Biochemist: Which surface does this minibinder cover on its target, the Streptomyces tail assembly chaperone?

The target is: MTYTTTTEYGTWCNRVNAYSTSPDADVLDFINGGDNDWQTRLAESGALELIQAEYREAINDALPDSVSLSGDQFIGPAEPNEGEFADYPTDEYGSLDFKAIVEDIDLAPIVERNEPLTLEEIGRWEMKSTAKHPAKVASMAMSRAKLKPYTYLPHPDSKRPQAIYLKGPVLEALAKRPGKGARTDRETA

The starting binder is: MSDPRRLEVDDSIPEELSERFSKLEQVQIKIIARFSAAIFRGSEKLPEDITPIALAAAFVEALR

Predicted structure:
């Protein structure tokens, strides 16, 4: 037996998805003063889909195991076991206080792990390379870790797009390098 | 120390904007601003009177 209720997060995700599939310049036209391709490039960057996925994961991680976010609704047991929600905020009727749960989520890690980085930034900032070509050092490290770019964005001085990586996966990849003392995968998969 | 090749994005949301937005909306603003800065890296700069944070805040407000 289950119940559902609409969430602010689910509603926002649906609005972002609708915007991303049919961009409308009117939404931001008053800010930009006319035509520009920022809205299209933002939609093509995958940033909006990334935010949607991160919110869903963070919300689901903050919920009791028996409760989940599906689309724009929380789905959970209509008759929860006694004490099942003992460690969670509840309203005066003993129902989960979803607003309180969501508002208490620490969202700073989402911002930190999803910082978009170029290969040069990875080489200079995350690897602290003093090499002549830090982007090349980073490229080799990413290739060895089998980490692919998250997306590609225009390059200021090249017809070739610039590879963009996300900081979280980059840090994980760098932590797996030889000499760290821990095996990354000793099991044959 | 900042990297000169990166469009600077102030991680703090100005107080006048933060009073208008929930904690969740502020995270949306920060992520969108960072991607906007990455998008505009190829064009060198945003228009003089628009920051990545202001642009992201307007976008999030429009989606409400």
């Amino acid at each position: 037996m289950t119940y559902t209720t609409t969430t602010e997060y689910g509603t926002w995700c649906n609005r972002v998805n609708a915007y991303s599939t049919s961009p409308d310049a009117d939404v931001l036209d008053f800010i930009n003063g006319g035509d520009n391709d920022w809205q299209t490039r933002l939609a093509e960057s995958g940033a909006l889909e990334l935010i949607q996925a991160e919110y869903r994961e963070a919300i689901n991680d903050a919920l009791p195991d028996s409760v989940s976010l599906s689309g724009d609704q929380f789905i959970g047991p209509a008759e929860p076991n006694e004490g099942e929600f003992a460690d969670y905020p509840t309203d005066e009727y003993g129902s989960l206080d979803f607003k309180a749960i969501v508002e208490d989520i620490d969202l700073a890690p989402i911002v930190e792990r999803n910082e978009p980085l170029t290969l040069e930034e990875i080489g200079r900032w995350e690897m602290k390379s003093t090499a002549k070509h830090p982007a090349k050092v980073a490229s080799m490290a990413m290739s060895r870790a089998k980490l692919k770019p998250y997306t590609y964005l225009p390059h200021p001085d090249s017809k070739r797009p610039q590879a963009i990586y996300l900081k979280g996966p980059v840090l994980e990849a760098l932590a797996k390098r030889p000499g760290k003392g821990a095996r990354t995968d000793r099991e044959t998969a | 120390m900042s990297d000169p090749r990166r469009l600077e994005v102030d991680d703090s949301i100005p107080e006048e904007l933060s009073e208008r937005f929930s904690k969740l909306e502020q995270v949306q603003i920060k992520i969108i601003a960072r991607f906007s800065a990455a998008i505009f890296r190829g064009s060198e700069k945003l228009p003089e009177d628009i920051t990545p944070i202001a642009l992201a805040a307007a976008f999030v407000e429009a989606l409400r």

Structural biologist: It covers a largely helical, hydrophobic face around target Trp38, Leu42, Leu48 and Ile51, and reaches the loop bearing Glu115 and Pro116. The binder's second helix makes most of the contacts. All structures and outcomes here are computed predictions, not assay measurements.

Biochemist: What does Q28L/R41E/F59I do?

Structural biologist: Binder Gln28 touches target Trp12, Arg41 pairs with target Glu121, and Phe59 rests against target Trp38, Leu42 and Leu48. The variant ranks lower than the start and has no reliable pose. Charge reversal or lost aromatic packing could be responsible.

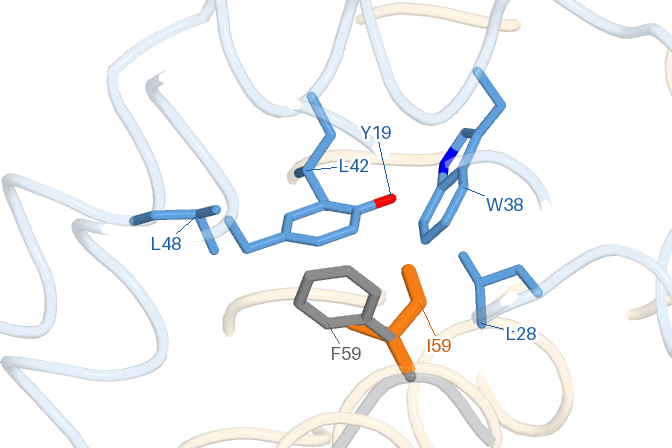
F59I is overlaid on the earlier pose near target Trp38, Leu42 and Leu48, with the old side chain gray, the new orange and target residues blue. Here and below, any dashes link polar atoms that lie close in one sampled model; only those that persist from model to model count as bonds in the text.

Biochemist: And I32R/R34E/I50V?

Structural biologist: Binder Ile32 nestles among target Leu42, Leu48 and Ile51, Arg34 meets target Glu115 and Pro116, and Ile50 has no consistent partner. The combination is predicted to be strongly deleterious. Its placement is uncertain, but it may bury a charge and turn the Glu115 salt bridge into repulsion.

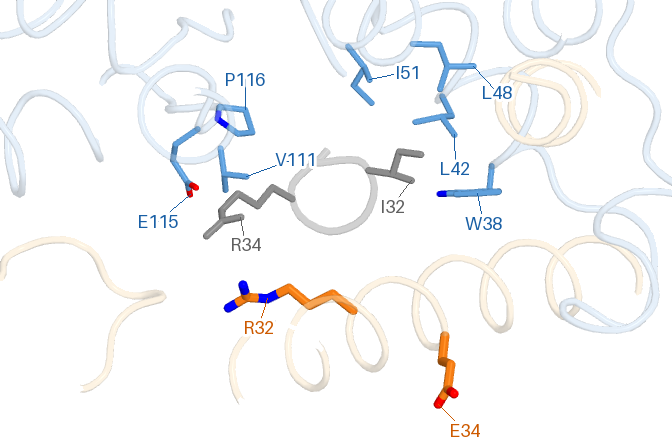
I32R/R34E is overlaid on the earlier pose near target Leu42, Leu48, Ile51 and Glu115.

Biochemist: What about Q28L alone?

Structural biologist: Replacing binder Gln28, beside target Trp12, is predicted to be neutral. Leucine keeps that contact and adds target Ile51 without evident benefit. This suggests the earlier triple change suffers mainly from R41E, F59I or both.

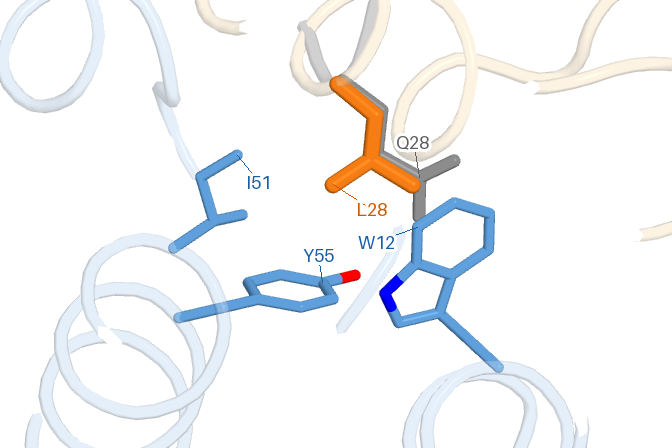
Q28L is shown with target Trp12, Ile51 and Tyr55.

Biochemist: How does I39E fare?

Structural biologist: Binder Ile39, in the second helix, contacts target Trp38, Arg41, Leu42 and Leu153. The variant scores below the start. No dependable pose emerges, though a carboxylate probably suits this mostly nonpolar patch poorly.

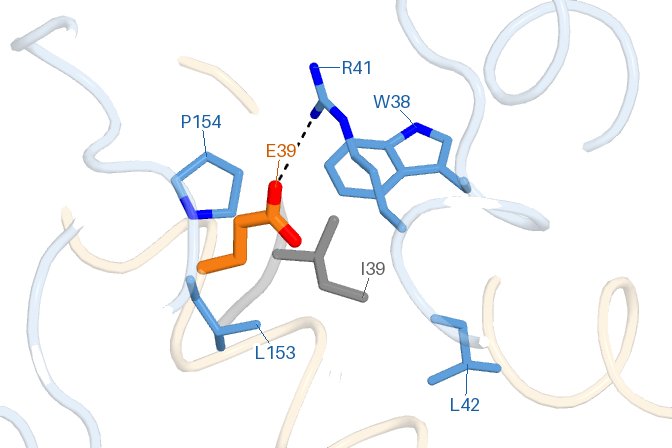
I39E is shown with target Trp38, Arg41, Leu42 and Leu153.

Biochemist: And F35Y/I39R/R64W?

Structural biologist: Binder Phe35 touches target Ala47, Leu50, Pro116 and Tyr150, Ile39 occupies that same patch, and terminal Arg64 grazes target Arg15. This ranks about level with the start, which remains the running best. In a shifted pose, tyrosine meets target Leu42, Pro116, Leu153 and Ile164, arginine retains only Trp38, and tryptophan reaches Leu48. Gains and losses may cancel.

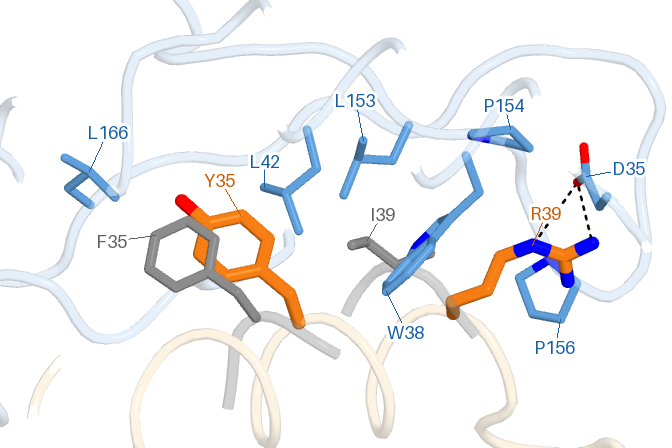
F35Y/I39R is shown with target Trp38, Leu42 and Leu153.

Biochemist: What happens with A54E?

Structural biologist: Binder Ala54, in the third helix, makes no persistent target contact. The change is predicted to boost binding and becomes part of the running best. Glutamate also lacks a partner, but the pose shifts, bringing binder Ser22 and Leu24 against target Glu8. Local contacts don't explain the gain.

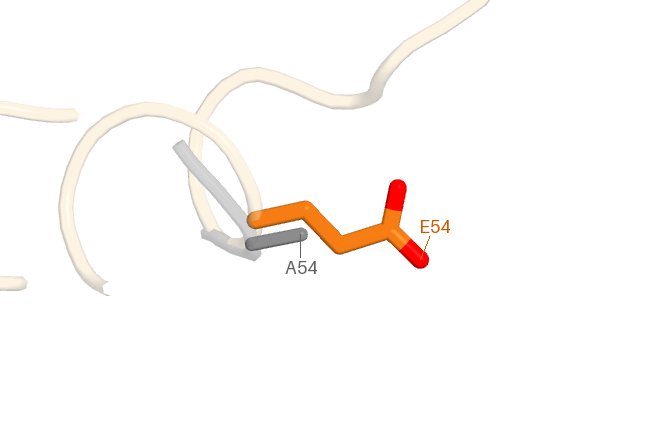
A54E is shown with no target residue close enough to draw.

Biochemist: And S36I?

Structural biologist: Binder Ser36, in the second helix, lies against target Trp38 and hydrogen-bonds to it. The modelled interface improves, so this change is carried forward with A54E. Isoleucine loses the hydrogen bond but keeps the packing, probably offering the indole more nonpolar surface. The pose also moves, with binder Leu24 exchanging target Glu8 for Ile51 and Gln52.

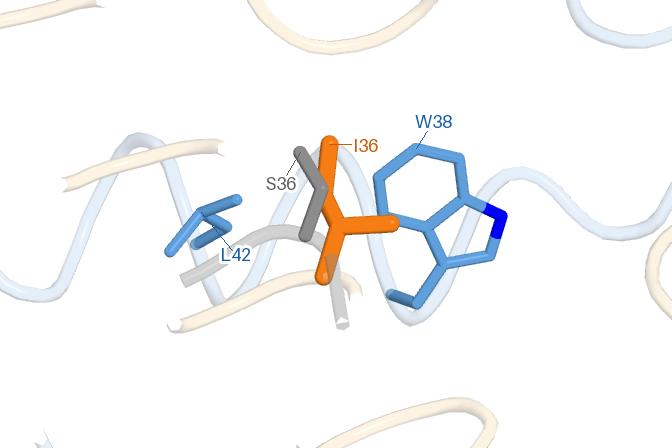
S36I is shown with target Trp38 and Leu42.

Biochemist: What about K30E/R41E/F59L?

Structural biologist: Binder Lys30 touches target Val111, Arg41 now hydrogen-bonds to target His155 and Gln162, and Phe59 contacts target Gln39, Leu42, Ala43 and Leu48. The variant scores far below the running best and cannot be placed reliably. Added negative charge near an acidic target may hurt, as may the smaller side chain at 59.

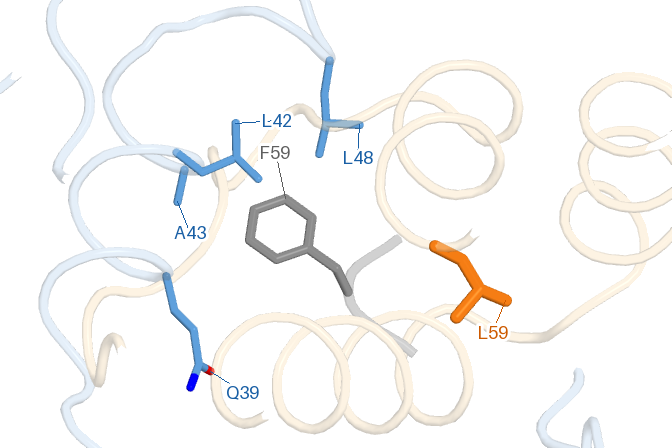
F59L is overlaid on the earlier pose near target Gln39, Leu42, Ala43 and Leu48.

Biochemist: How does R64M compare?

Structural biologist: Binder Arg64 rests against target Arg15. The change is predicted to diminish binding sharply. Methionine only brushes that residue, while binder Arg41 gains target Thr118. These small differences hardly explain so large a drop.

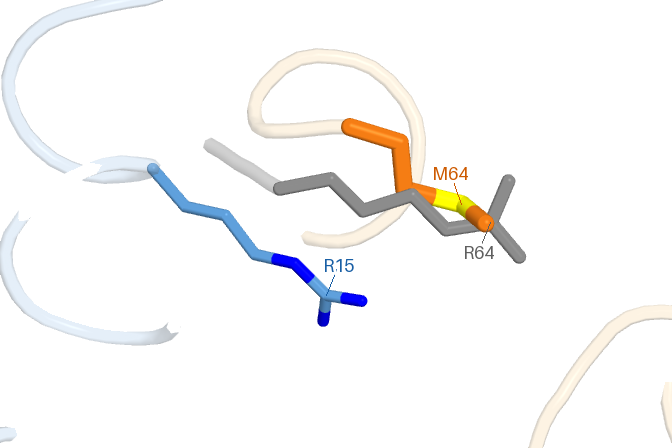
R64M is shown near target Arg15, with the old binder overlaid on the new pose.

Biochemist: And L63I?

Structural biologist: Binder Leu63, ending the third helix, contacts target Ala43 and Leu48. The change is predicted to be neutral and is not retained. Isoleucine keeps only Leu48, suggesting some latitude in hydrophobic shape here.

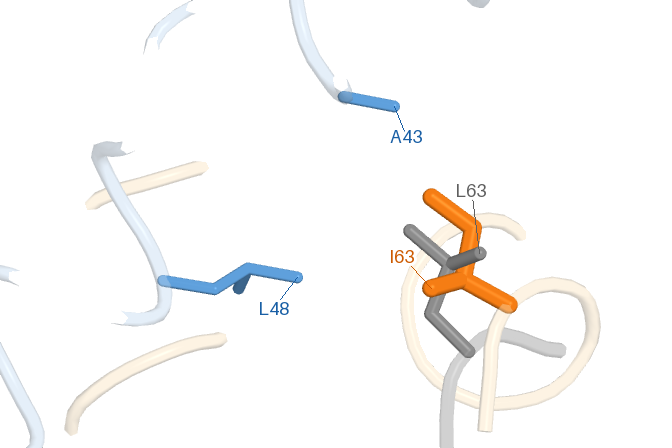
L63I is shown with target Ala43 and Leu48.

Biochemist: What does R64Y do?

Structural biologist: It again replaces the binder arginine lying against target Arg15, and it ranks far lower than the running best. Tyrosine finds no stable partner. Losing positive charge might matter, but the neutral combination containing R64W loses it at this position too, so the cause remains unclear.

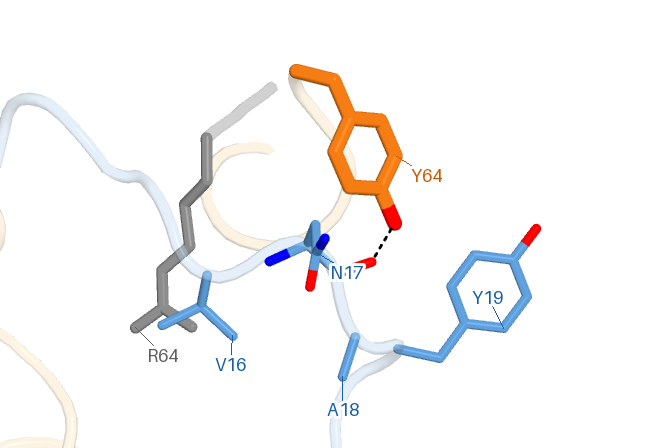
R64Y is shown near target Val16, Asn17, Ala18 and Tyr19, with the old binder overlaid on the new pose.

Biochemist: And R41A?

Structural biologist: Binder Arg41, in a loop, hydrogen-bonds to target Gln162 and, through its own backbone, to His155. The change is predicted to be strongly deleterious, leaving no trustworthy pose. Arginine's reach and charge probably help secure this loop, consistent with both variants containing R41E.

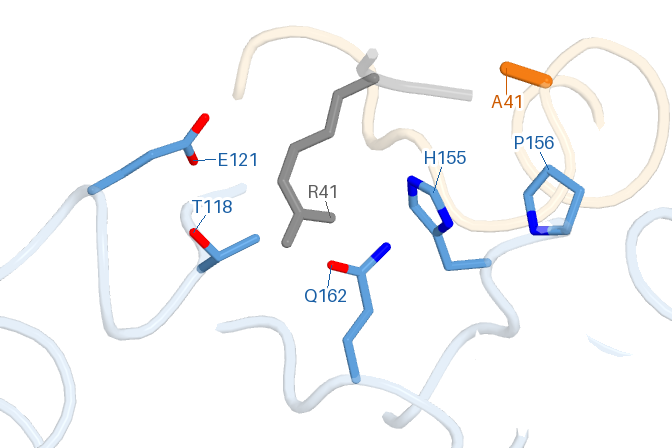
R41A is overlaid on the earlier pose near target Glu121, His155 and Gln162.

Biochemist: How about L24Q/F35L/A38R?

Structural biologist: All lie in the binder's second helix. Leu24 contacts target Ile51, Gln52 and Tyr55; Phe35 sits among target Leu42, Ala47, Pro116, Tyr150, Leu153 and Ile164; Ala38 skims target His155, Gln162 and Ile164. The variant ranks higher and becomes the running best.

Glutamine keeps target Gln52 and Tyr55, while leucine keeps Leu42, Pro116 and Leu153. Binder Arg38 forms salt bridges with target Glu115 and Glu121 and hydrogen-bonds to the Pro116 backbone, while binder Arg6 trades those glutamates for target Glu126. Arg38's charge pairing plausibly helps, although this variant cannot separate the changes.

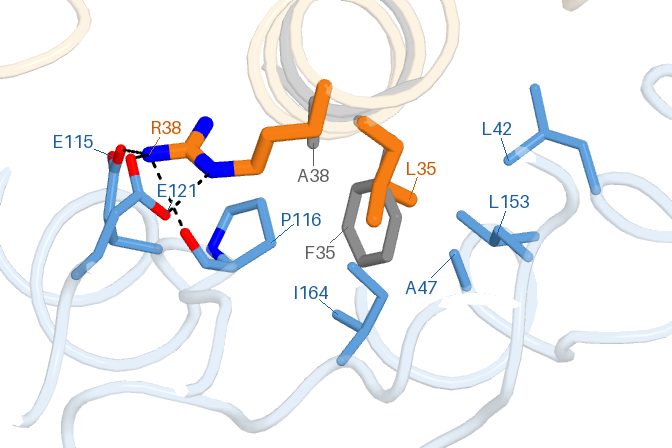
F35L/A38R is shown with target Leu42, Glu115, Pro116, Glu121 and Leu153.

Biochemist: And R6F/E19M/Q24K?

Structural biologist: Binder Arg6 touches target Trp125 and pairs with Glu126, near the like-charged Lys167. Binder Glu19 has no regular partner, and Gln24 meets target Gln52 and Tyr55. The variant scores far below the running best. Losing the salt bridge may contribute, but with combined changes and no credible pose, that is tentative.

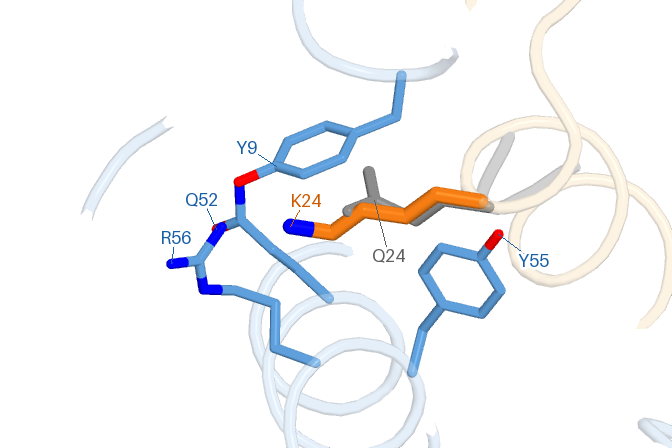
Q24K is overlaid on the earlier pose near target Gln52, Tyr55 and Arg56.

Biochemist: What happens with R38V?

Structural biologist: Binder Arg38 engages target Glu115, Glu121, Pro116 and Gln162. The modelled interface deteriorates greatly. Valine preserves only the hydrogen bond from its backbone to Gln162, supporting the inference that this acidic site favors a long, positive side chain.

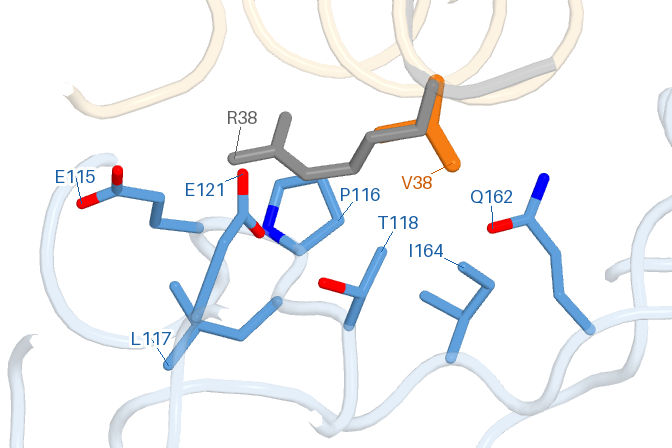
R38V is shown with target Glu115, Pro116, Glu121 and Gln162.

Biochemist: And L63Y?

Structural biologist: Binder Leu63 now touches just target Leu48. The variant ranks about level with the running best, so leucine stays. Tyrosine contacts target Ala43 instead, while binder Phe59 picks up Leu48, perhaps compensating.

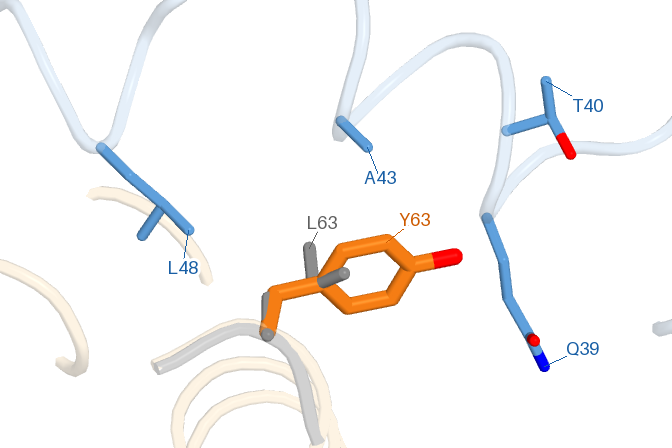
L63Y is shown near target Ala43 and Leu48, with the old binder overlaid on the new pose.

Biochemist: Which design ranks highest overall?

Structural biologist: The one carrying L24Q/F35L/S36I/A38R/A54E, which scores far above the start and has a confidently predicted interface.

Its sequence is: MSDPRRLEVDDSIPEELSERFSKQEQVQIKIIARLIARIFRGSEKLPEDITPIELAAAFVEALR

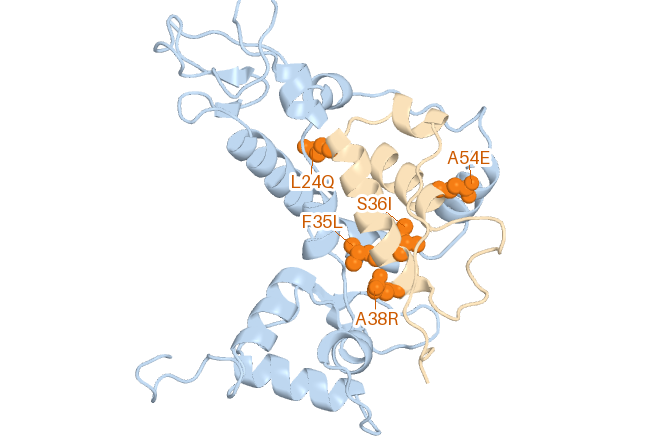
The final complex shows the target in pale blue and the binder in pale orange, with side chains that differ from the start as orange spheres.

Biochemist: So what does this target want from a binder?

Structural biologist: The predictions favor a hydrophobic center with positive charge alongside. Binder Ile31, Ile32, Leu35, Ile36, Ile39 and Phe59 cover the face around target Trp38, Leu42, Leu48 and Ile51, with isoleucine preferred over serine at 36. Arginines at binder positions 34, 38 and 41 complement target Glu115 and Glu121, and single changes support the latter two most directly.

The predictions also favor binder Glu54 and Arg64, for unclear reasons, while position 28 tolerates leucine and position 63 accepts isoleucine or tyrosine. They argue against glutamate at 39 and short nonpolar replacements at 38 or 41. Less certainly, since the evidence comes from combined changes, they disfavor charge at 32, acidic residues at 30, 34 or 41, and losing Arg6.